# Shaping a nanobody against a bacterial amidase

The target is N-acetylmuramoyl-L-alanine amidase from Ornithobacterium rhinotracheale: MKKVLNVLGIALLLLGMSFSQYDKKIVVIDAGHGGNDHGVVVDSNAEKAISLAIAKKVQNLFKDSEVEIVLLRDEDKFVPLTDRVAKIQKLNPDYVISLHMDSAKDTNRNGSTIYTSKKGKKHEASQALAQKFKNTDYFKDAQLGNANFILLRQVDCPSVIVELGFLTNEADRANLSSENGQAAIAEAIASVIKS

The starting nanobody, numbered sequentially rather than by an antibody scheme, is: QVQLQESGGGLVQAGGSLRLSCAASRSLDDFNNMNWYRQPPGMQRELVATILLGDITNYADSVKGRFTISRDRARNTVYLQMNSLKPEDTGVYYCNAWKKNPEQYASPNYWGQGTQVTVSS

Predicted starting complex, target first:
């Protein structure tokens, strides 16, 4: 009596384990710039360093999860755009989130923008991903934009470029350069990935 | 096509001064950042100073208070005034311009050929 019930329970567990293995979610986080490409720099705050710090925080939030977070770089090194695209294409992830920061001559410009490309191969799915960002408290006021960046046009998966804020703006810079600000951004990105 | 030409390097005694120049083939307002980098002997290239379109400047801690970045828009030239030079300031100094291009993922970085600065003790 007991042995027959245990065989059914083990069989259902094994089927569940096999199904989960085939459905593993893979998300690429692209920390912009790196190495001799600093990006925007204001008051010793470099775009390359902030983007990497946030990318690593996102990855750490999923370290024991069924979601695999792959970073295109995990250190301060230069990765050419063509290599970034090639790594993404070889991996064939569920989607890509690229992290950048902006600058403007008018230092009052502020806030986030989430870019997709109408020329991207998965444009509709990329727009749905961008909308998931706007559903978070952190990115609810972000602008949605269209830009034909090479990464957005050339990858076969859904993709967004997130301009996290303007380093030329004092308030955005204070947030982007702080531990608490970077943690809040990472949590918002993690919320998108979980949704 | 962007061309950057550095000049003003040379041999100088510790405590001395040099002024480096970087002449650009285009308007300086075409770039988001104009930067000075240096490569000490046997070491990696490192950022020294940055000037943005809004004239916001930034300096490496090792040169802060001694070096000043500035620009002359009329001459399309960026300068690095280097005062109180130390032997550890020795290296090849590179001008760099960076522009974010909405049609490209990362705007091209444009580099000069470099100018040697040697600070003797």

Nothing here is measured; all structures and effects on binding are computed predictions.

## Around the three binding loops

Trial 1. The binder's Asn33 hydrogen-bonds to the target's Gly39 backbone, while Leu53 grazes target Lys105 and Tyr105 grazes target Leu81 and Ile150. What happens with glycine in place of Asn33, proline in place of Leu53 and histidine in place of Tyr105?

Result: A large predicted loss, with no reliable binding pose. Glycine and proline may disturb the loops, but no single change can be blamed.

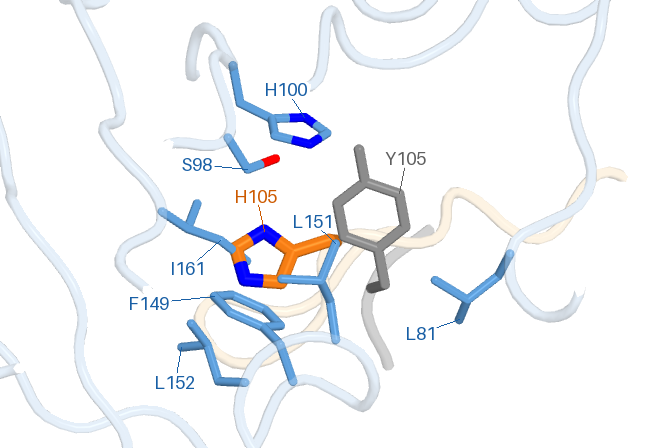
Histidine in place of Tyr105, overlaid on the earlier pose near target His100 and Phe149, with the old side chain gray, the new orange and the target blue. Throughout, dashed lines are the polar contacts of just the one model drawn; the description keeps to bonds found in a majority of the models.

Trial 2. Binder Asn58 hydrogen-bonds to the target backbone at Asp43 and Ser44. Glu103 lightly contacts target Asn148, Phe149 and Arg153, and Asn109 brushes target Asp37. What about aspartate in place of both asparagines and histidine in place of Glu103?

Result: The predicted loss is large, and the pose uncertain. The aspartates may be repelled by their acidic target neighbours.

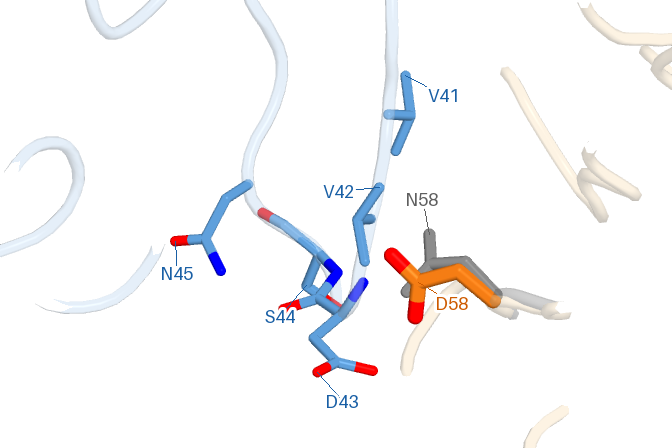
Aspartate in place of Asn58, overlaid on the earlier pose beside target Asp43 and Ser44.

Trial 3. Binder Leu52 skims target Val40, Val41, Val42 and Thr168. How does the design fare with aspartate in place of Leu52 and Glu103, and phenylalanine in place of Leu53?

Result: It suffers a large predicted loss and cannot be placed reliably. A charge beside three valines is one plausible cost.

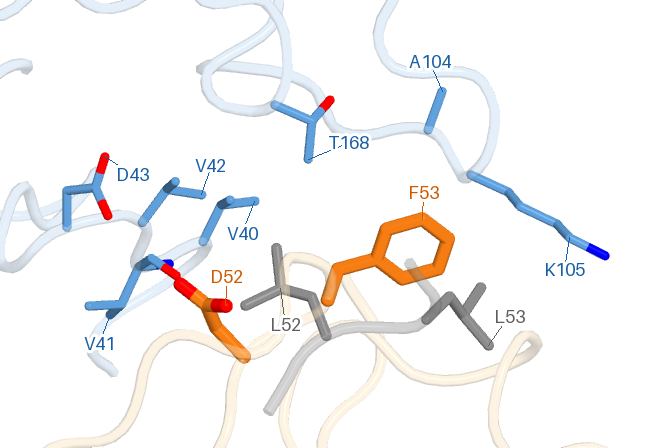
Aspartate and phenylalanine in place of Leu52 and Leu53, near target Val40 to Val42 and Lys105.

Trial 4. Binder Gln104 brushes target Ile150. What follows from tyrosine in place of Gln104, isoleucine in place of Leu52 and arginine in place of Leu53?

Result: A large predicted loss, without a dependable pose. Arginine may sit poorly beside the target's positive Lys105.

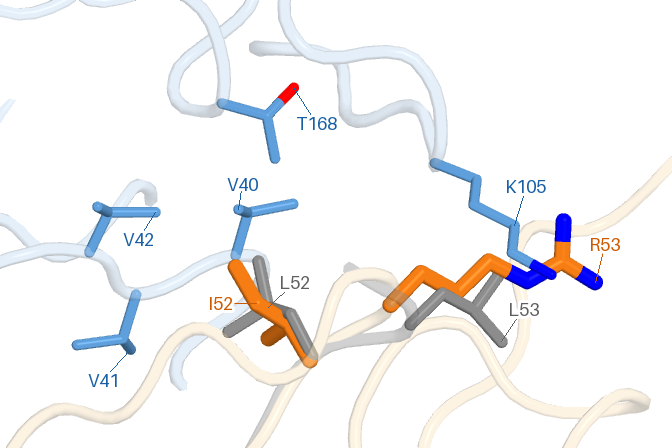
Isoleucine and arginine in place of Leu52 and Leu53, overlaid on the earlier pose near target Val41 and Lys105.

Trial 5. Binder Ile56 grazes target Val42, Thr107 and Thr168, and Asn101 grazes target Phe149. What if we put phenylalanine in place of Ile56, methionine in place of Asn101 and lysine in place of Tyr105?

Result: The combination brings a large predicted loss and an unsettled pose. Lysine may be ill suited to the tyrosine's largely hydrophobic surroundings.

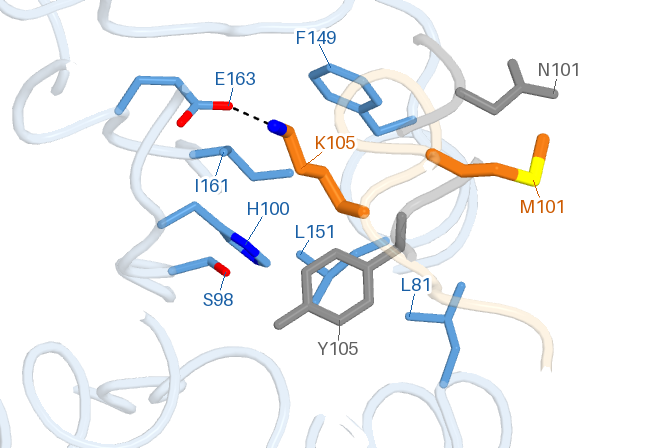
Lysine in place of Tyr105 and methionine in place of Asn101, near target His100, Phe149 and Ile161.

## Along the target's Gly39 to Ser44 stretch

Trial 6. What does leucine in place of Ile56 do alone, moving just one methyl branch beside target Val42 and Thr168?

Result: It gives a predicted loss, with no trustworthy pose to explain it. Shape may matter here, since size and hydrophobicity hardly differ.

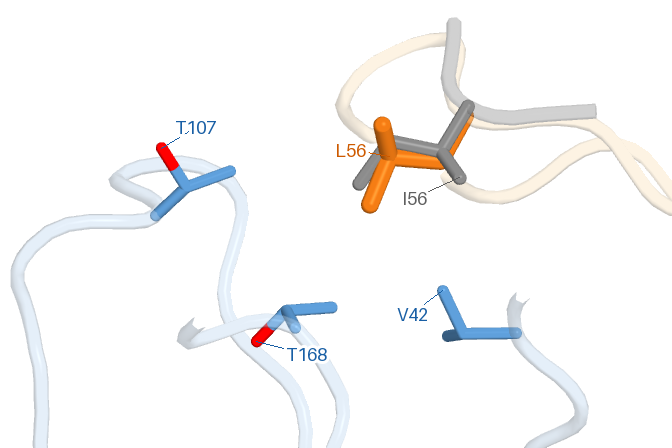
Leucine in place of Ile56, beside target Val42, Thr107 and Thr168.

Trial 7. The starting nanobody remains the best design so far. What comes of glutamine in place of Asn33, the partner of the target's Gly39 backbone?

Result: A large predicted gain, and the change is carried forward. Gln33 hydrogen-bonds to the target backbone at both Gly39 and Val41. Its extra methylene probably lets the amide, which can both donate and accept hydrogen bonds, reach the second partner.

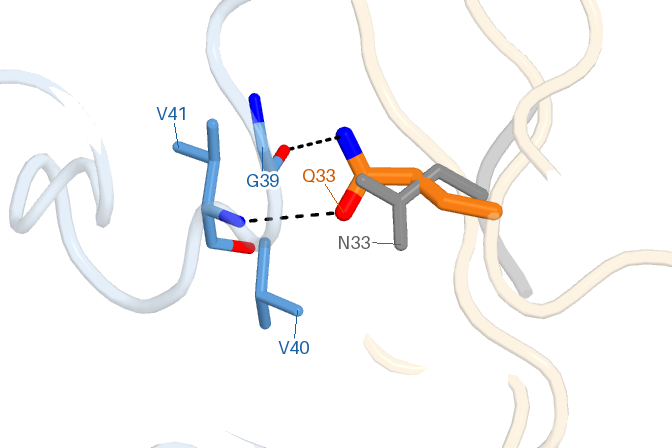
Glutamine in place of Asn33, beside target Gly39, Val40 and Val41.

Trial 8. Binder Asn58 now hydrogen-bonds to the target backbone at Val41 and Asp43 and rests against Val41 and Val42. How does serine in place of Asn58 compare?

Result: This is a predicted gain, so serine stays. It keeps the Asp43 backbone bond and lies against that residue. Binder Leu47 also gains contact with target Val41, and binder Tyr105 with target Ile150, suggesting that the smaller side chain lets the nanobody settle more snugly.

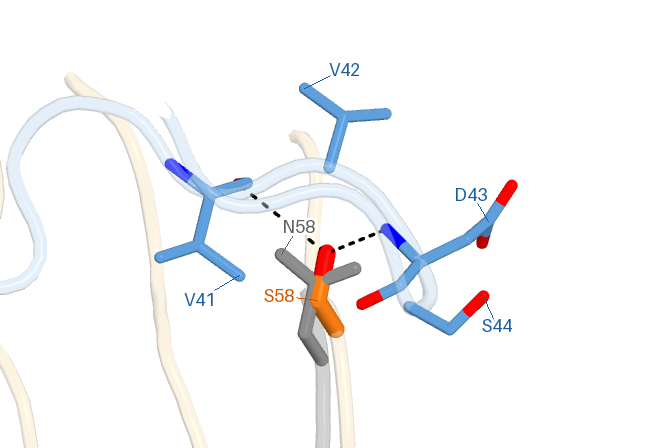
Serine in place of Asn58, alongside target Val41 to Ser44.

Trial 9. With binder Ser58 bonded to the target's Asp43 backbone, what is the effect of threonine in place of Ser58?

Result: A predicted loss. Threonine keeps the bond and adds contact with target Val41, but binder Lys100 and Tyr105 lose their packing against target Phe149 and Ile150, respectively. The added methyl may shift the nanobody at CDR3's expense.

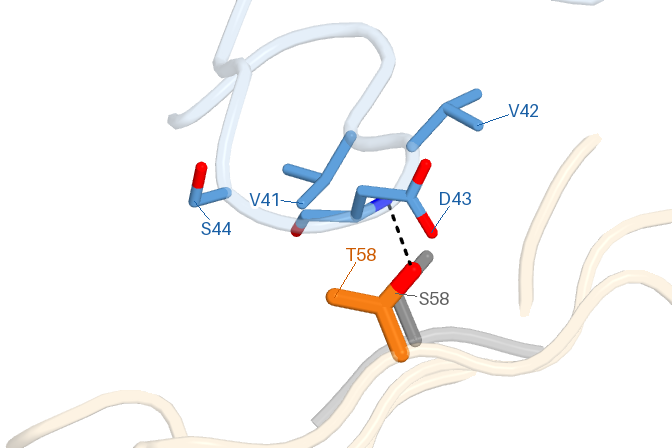
Threonine in place of Ser58, alongside target Val41 to Ser44.

Trial 10. Binder Ser58 holds target Asp43, Leu52 skims target Val40, Val41 and Thr168, and Asn109 brushes target Asp37. What about histidine in place of Ser58, isoleucine in place of Leu52 and threonine in place of Asn109?

Result: A large predicted loss follows, and the pose becomes uncertain. Crowding at position 58 would fit serine's advantage over asparagine and threonine, though the other changes may contribute.

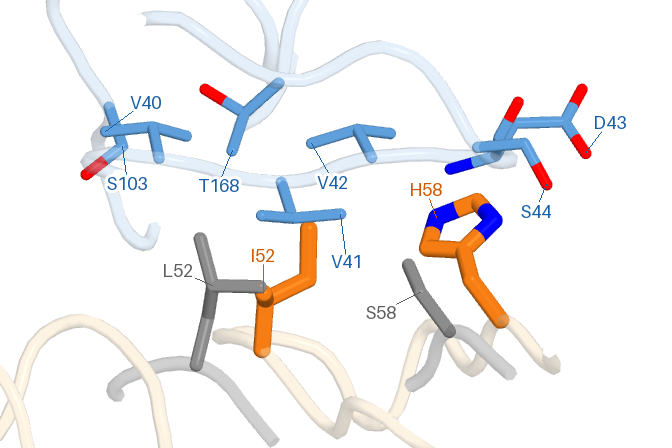
Histidine in place of Ser58 and isoleucine in place of Leu52, near target Val40 to Ser44.

## The CDR2 turn and the base of CDR3

Trial 11. Binder Gly54 only just reaches target Lys105. What happens with tryptophan in place of Gly54?

Result: The predicted loss is large. Tryptophan lies against target Ser103, Ala104 and Lys105, and binder Tyr59, Gln104 and Tyr105 gain contacts with target Ser44, Ile150 and His100, respectively. Yet the CDR3 packing lost in trial 9 disappears again. The bulky ring may reposition the binder, so added contacts need not mean a better design.

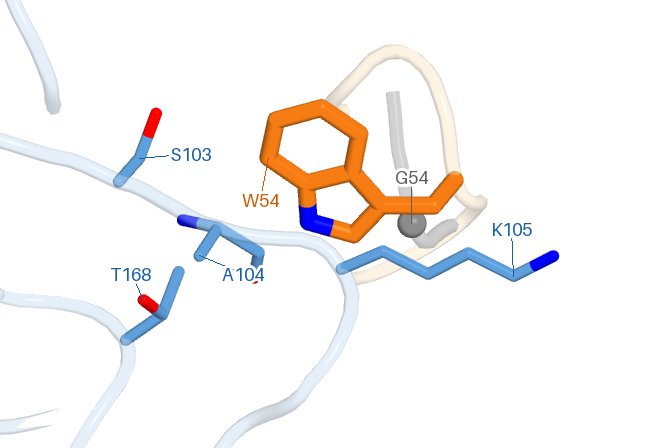
Tryptophan in place of Gly54, beside target Ser103, Ala104 and Lys105.

Trial 12. Binder Trp98 rests on target Gly39 and Val40, while Leu52 and Leu53 keep their light contacts. How do arginine in place of Trp98, phenylalanine in place of Leu52 and isoleucine in place of Leu53 fare?

Result: Together they cause a large predicted loss and leave no credible pose. Removing tryptophan's broad face from the target loop is a possible cause.

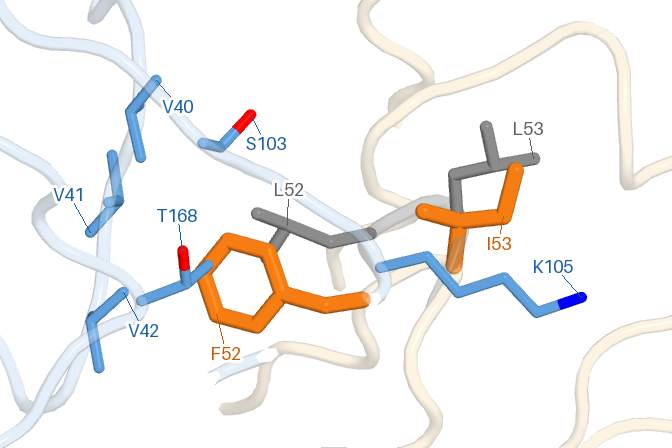
Phenylalanine and isoleucine in place of Leu52 and Leu53, near target Val40, Val41 and Lys105.

Trial 13. Binder Lys100 leans on target Phe149 and forms a salt bridge with target Glu163. What follows from alanine in place of Lys100, asparagine in place of Trp98 and threonine in place of Leu52?

Result: A large predicted loss, with the binder's placement unresolved. Giving up both the charge pair and the aromatic surface is probably costly, though neither is tested alone.

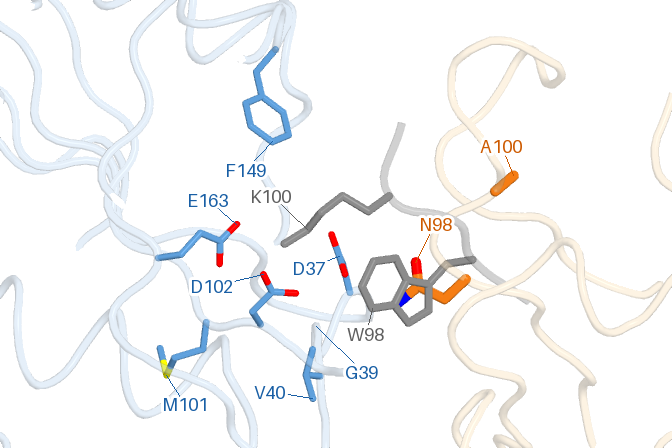
Asparagine in place of Trp98 and alanine in place of Lys100, overlaid on the earlier pose near target Val40, Phe149 and Glu163.

Trial 14. Binder Ile56 now sits against target Thr168. What does proline in place of Ile56 do?

Result: It produces a large predicted loss and no dependable pose. Proline may distort the backbone and, like leucine, lacks isoleucine's particular shape.

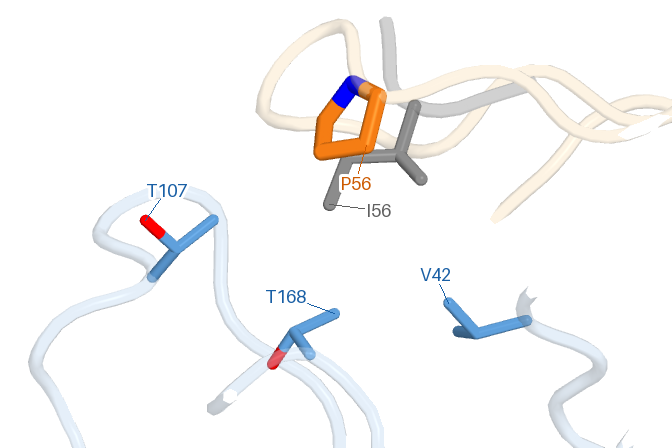
Proline in place of Ile56, near target Val42, Thr107 and Thr168.

## CDR3 and the target's Asn148 to Ile150 stretch

Trial 15. Binder Gly54 grazes target Lys105, Pro102 grazes target Asn148 and Phe149, and Ala106 grazes target Leu81 and Ile150. What if we put serine in place of Gly54, arginine in place of Pro102 and aspartate in place of Ala106?

Result: A predicted gain, and all three are kept. Arg102 forms a salt bridge with target Asp102, hydrogen-bonds to Tyr115, lies against Tyr115 and Phe149, and pairs backbones with Asn148. Binder Ser54 meets target Lys105, and Asp106 meets target Leu81. Arginine supplies a charge and a backbone NH that proline lacks, which may help, but the credit belongs to the set.

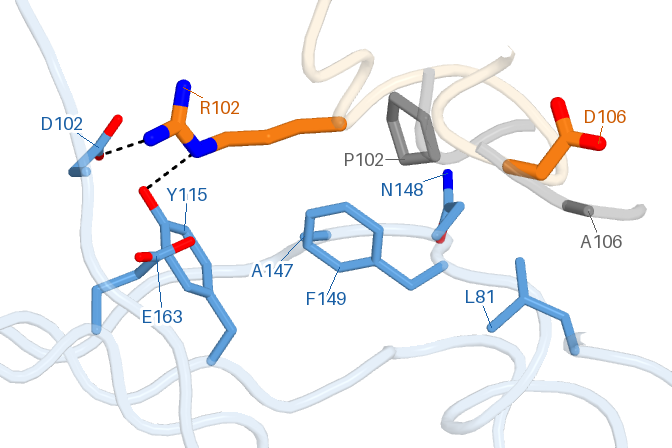
Arginine in place of Pro102 and aspartate in place of Ala106, with target Leu81, Asp102, Tyr115 and Phe149.

Trial 16. Binder Gln104 now brushes target Asn148, Asn109 brushes target Asp37, and Pro108 has no lasting partner. What comes of threonine in place of Gln104, leucine in place of Pro108 and histidine in place of Asn109?

Result: The set earns a predicted gain and is kept. Thr104 rests on target Ile150 and pairs backbones with it, His109 contacts and hydrogen-bonds to target Asp37, and Leu108 finds no steady partner. Binder Tyr105 gains packing against target His100, Phe149 and Ile161. This closer CDR3 fit may outweigh the packing that binder Gln33, Leu53 and Lys100 lose with target Val40, Lys105 and Phe149, respectively.

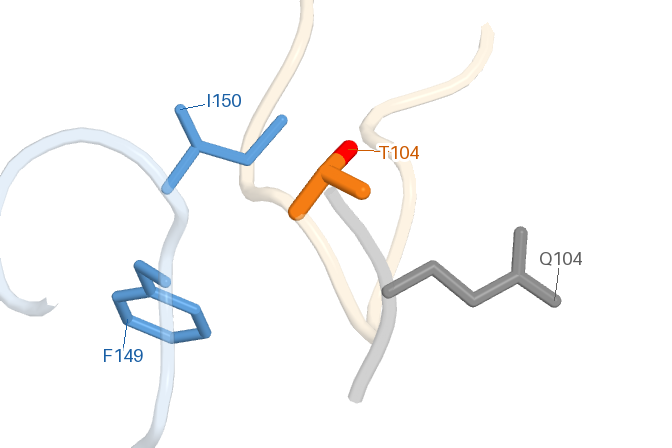
Threonine in place of Gln104, beside target Phe149 and Ile150.

## The whole interface

The design from trial 16 is the best overall, a large predicted gain over the start with a confidently modelled interface: QVQLQESGGGLVQAGGSLRLSCAASRSLDDFNQMNWYRQPPGMQRELVATILLSDITSYADSVKGRFTISRDRARNTVYLQMNSLKPEDTGVYYCNAWKKNRETYDSLHYWGQGTQVTVSS

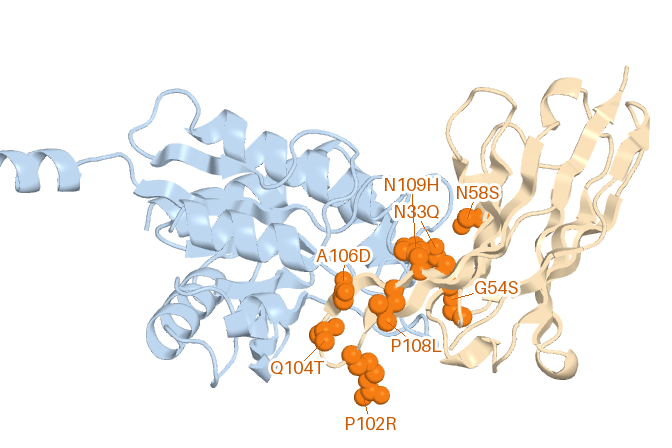
The final complex, with the target pale blue, the binder pale orange and side chains that differ from the start as orange spheres.

What does this target want from a binder? Along its Gly39 to Asp43 stretch, the predictions favor polar side chains sized to reach the backbone: a long amide at binder position 33 and a small hydroxyl at 58. These are the only gains traced to single changes. Around them, binder Tyr37 and Leu47 meet target His38, Trp98 covers target Gly39 and Val40, and Ile56 fits against target Val42 and Thr168.

In CDR3, the favored design keeps positive Lys100 for target Glu163 and aromatic Tyr105 for target His100, Phe149 and Ile161. It adds Thr104 against target Ile150, Asp106 against target Leu81 and hydrogen-bonding His109 against target Asp37, all supported only in combination. Binder Arg102 stays too, though its contacts are not among those that stand out in the final model.

The predictions disfavor a bulky ring at binder position 54, leucine or proline at 56, and even an extra methyl on Ser58. Every combination that replaces Leu52, Leu53, Trp98, Lys100 or Tyr105 also brings a large predicted loss, so keeping them is prudent, although their separate contributions remain unknown.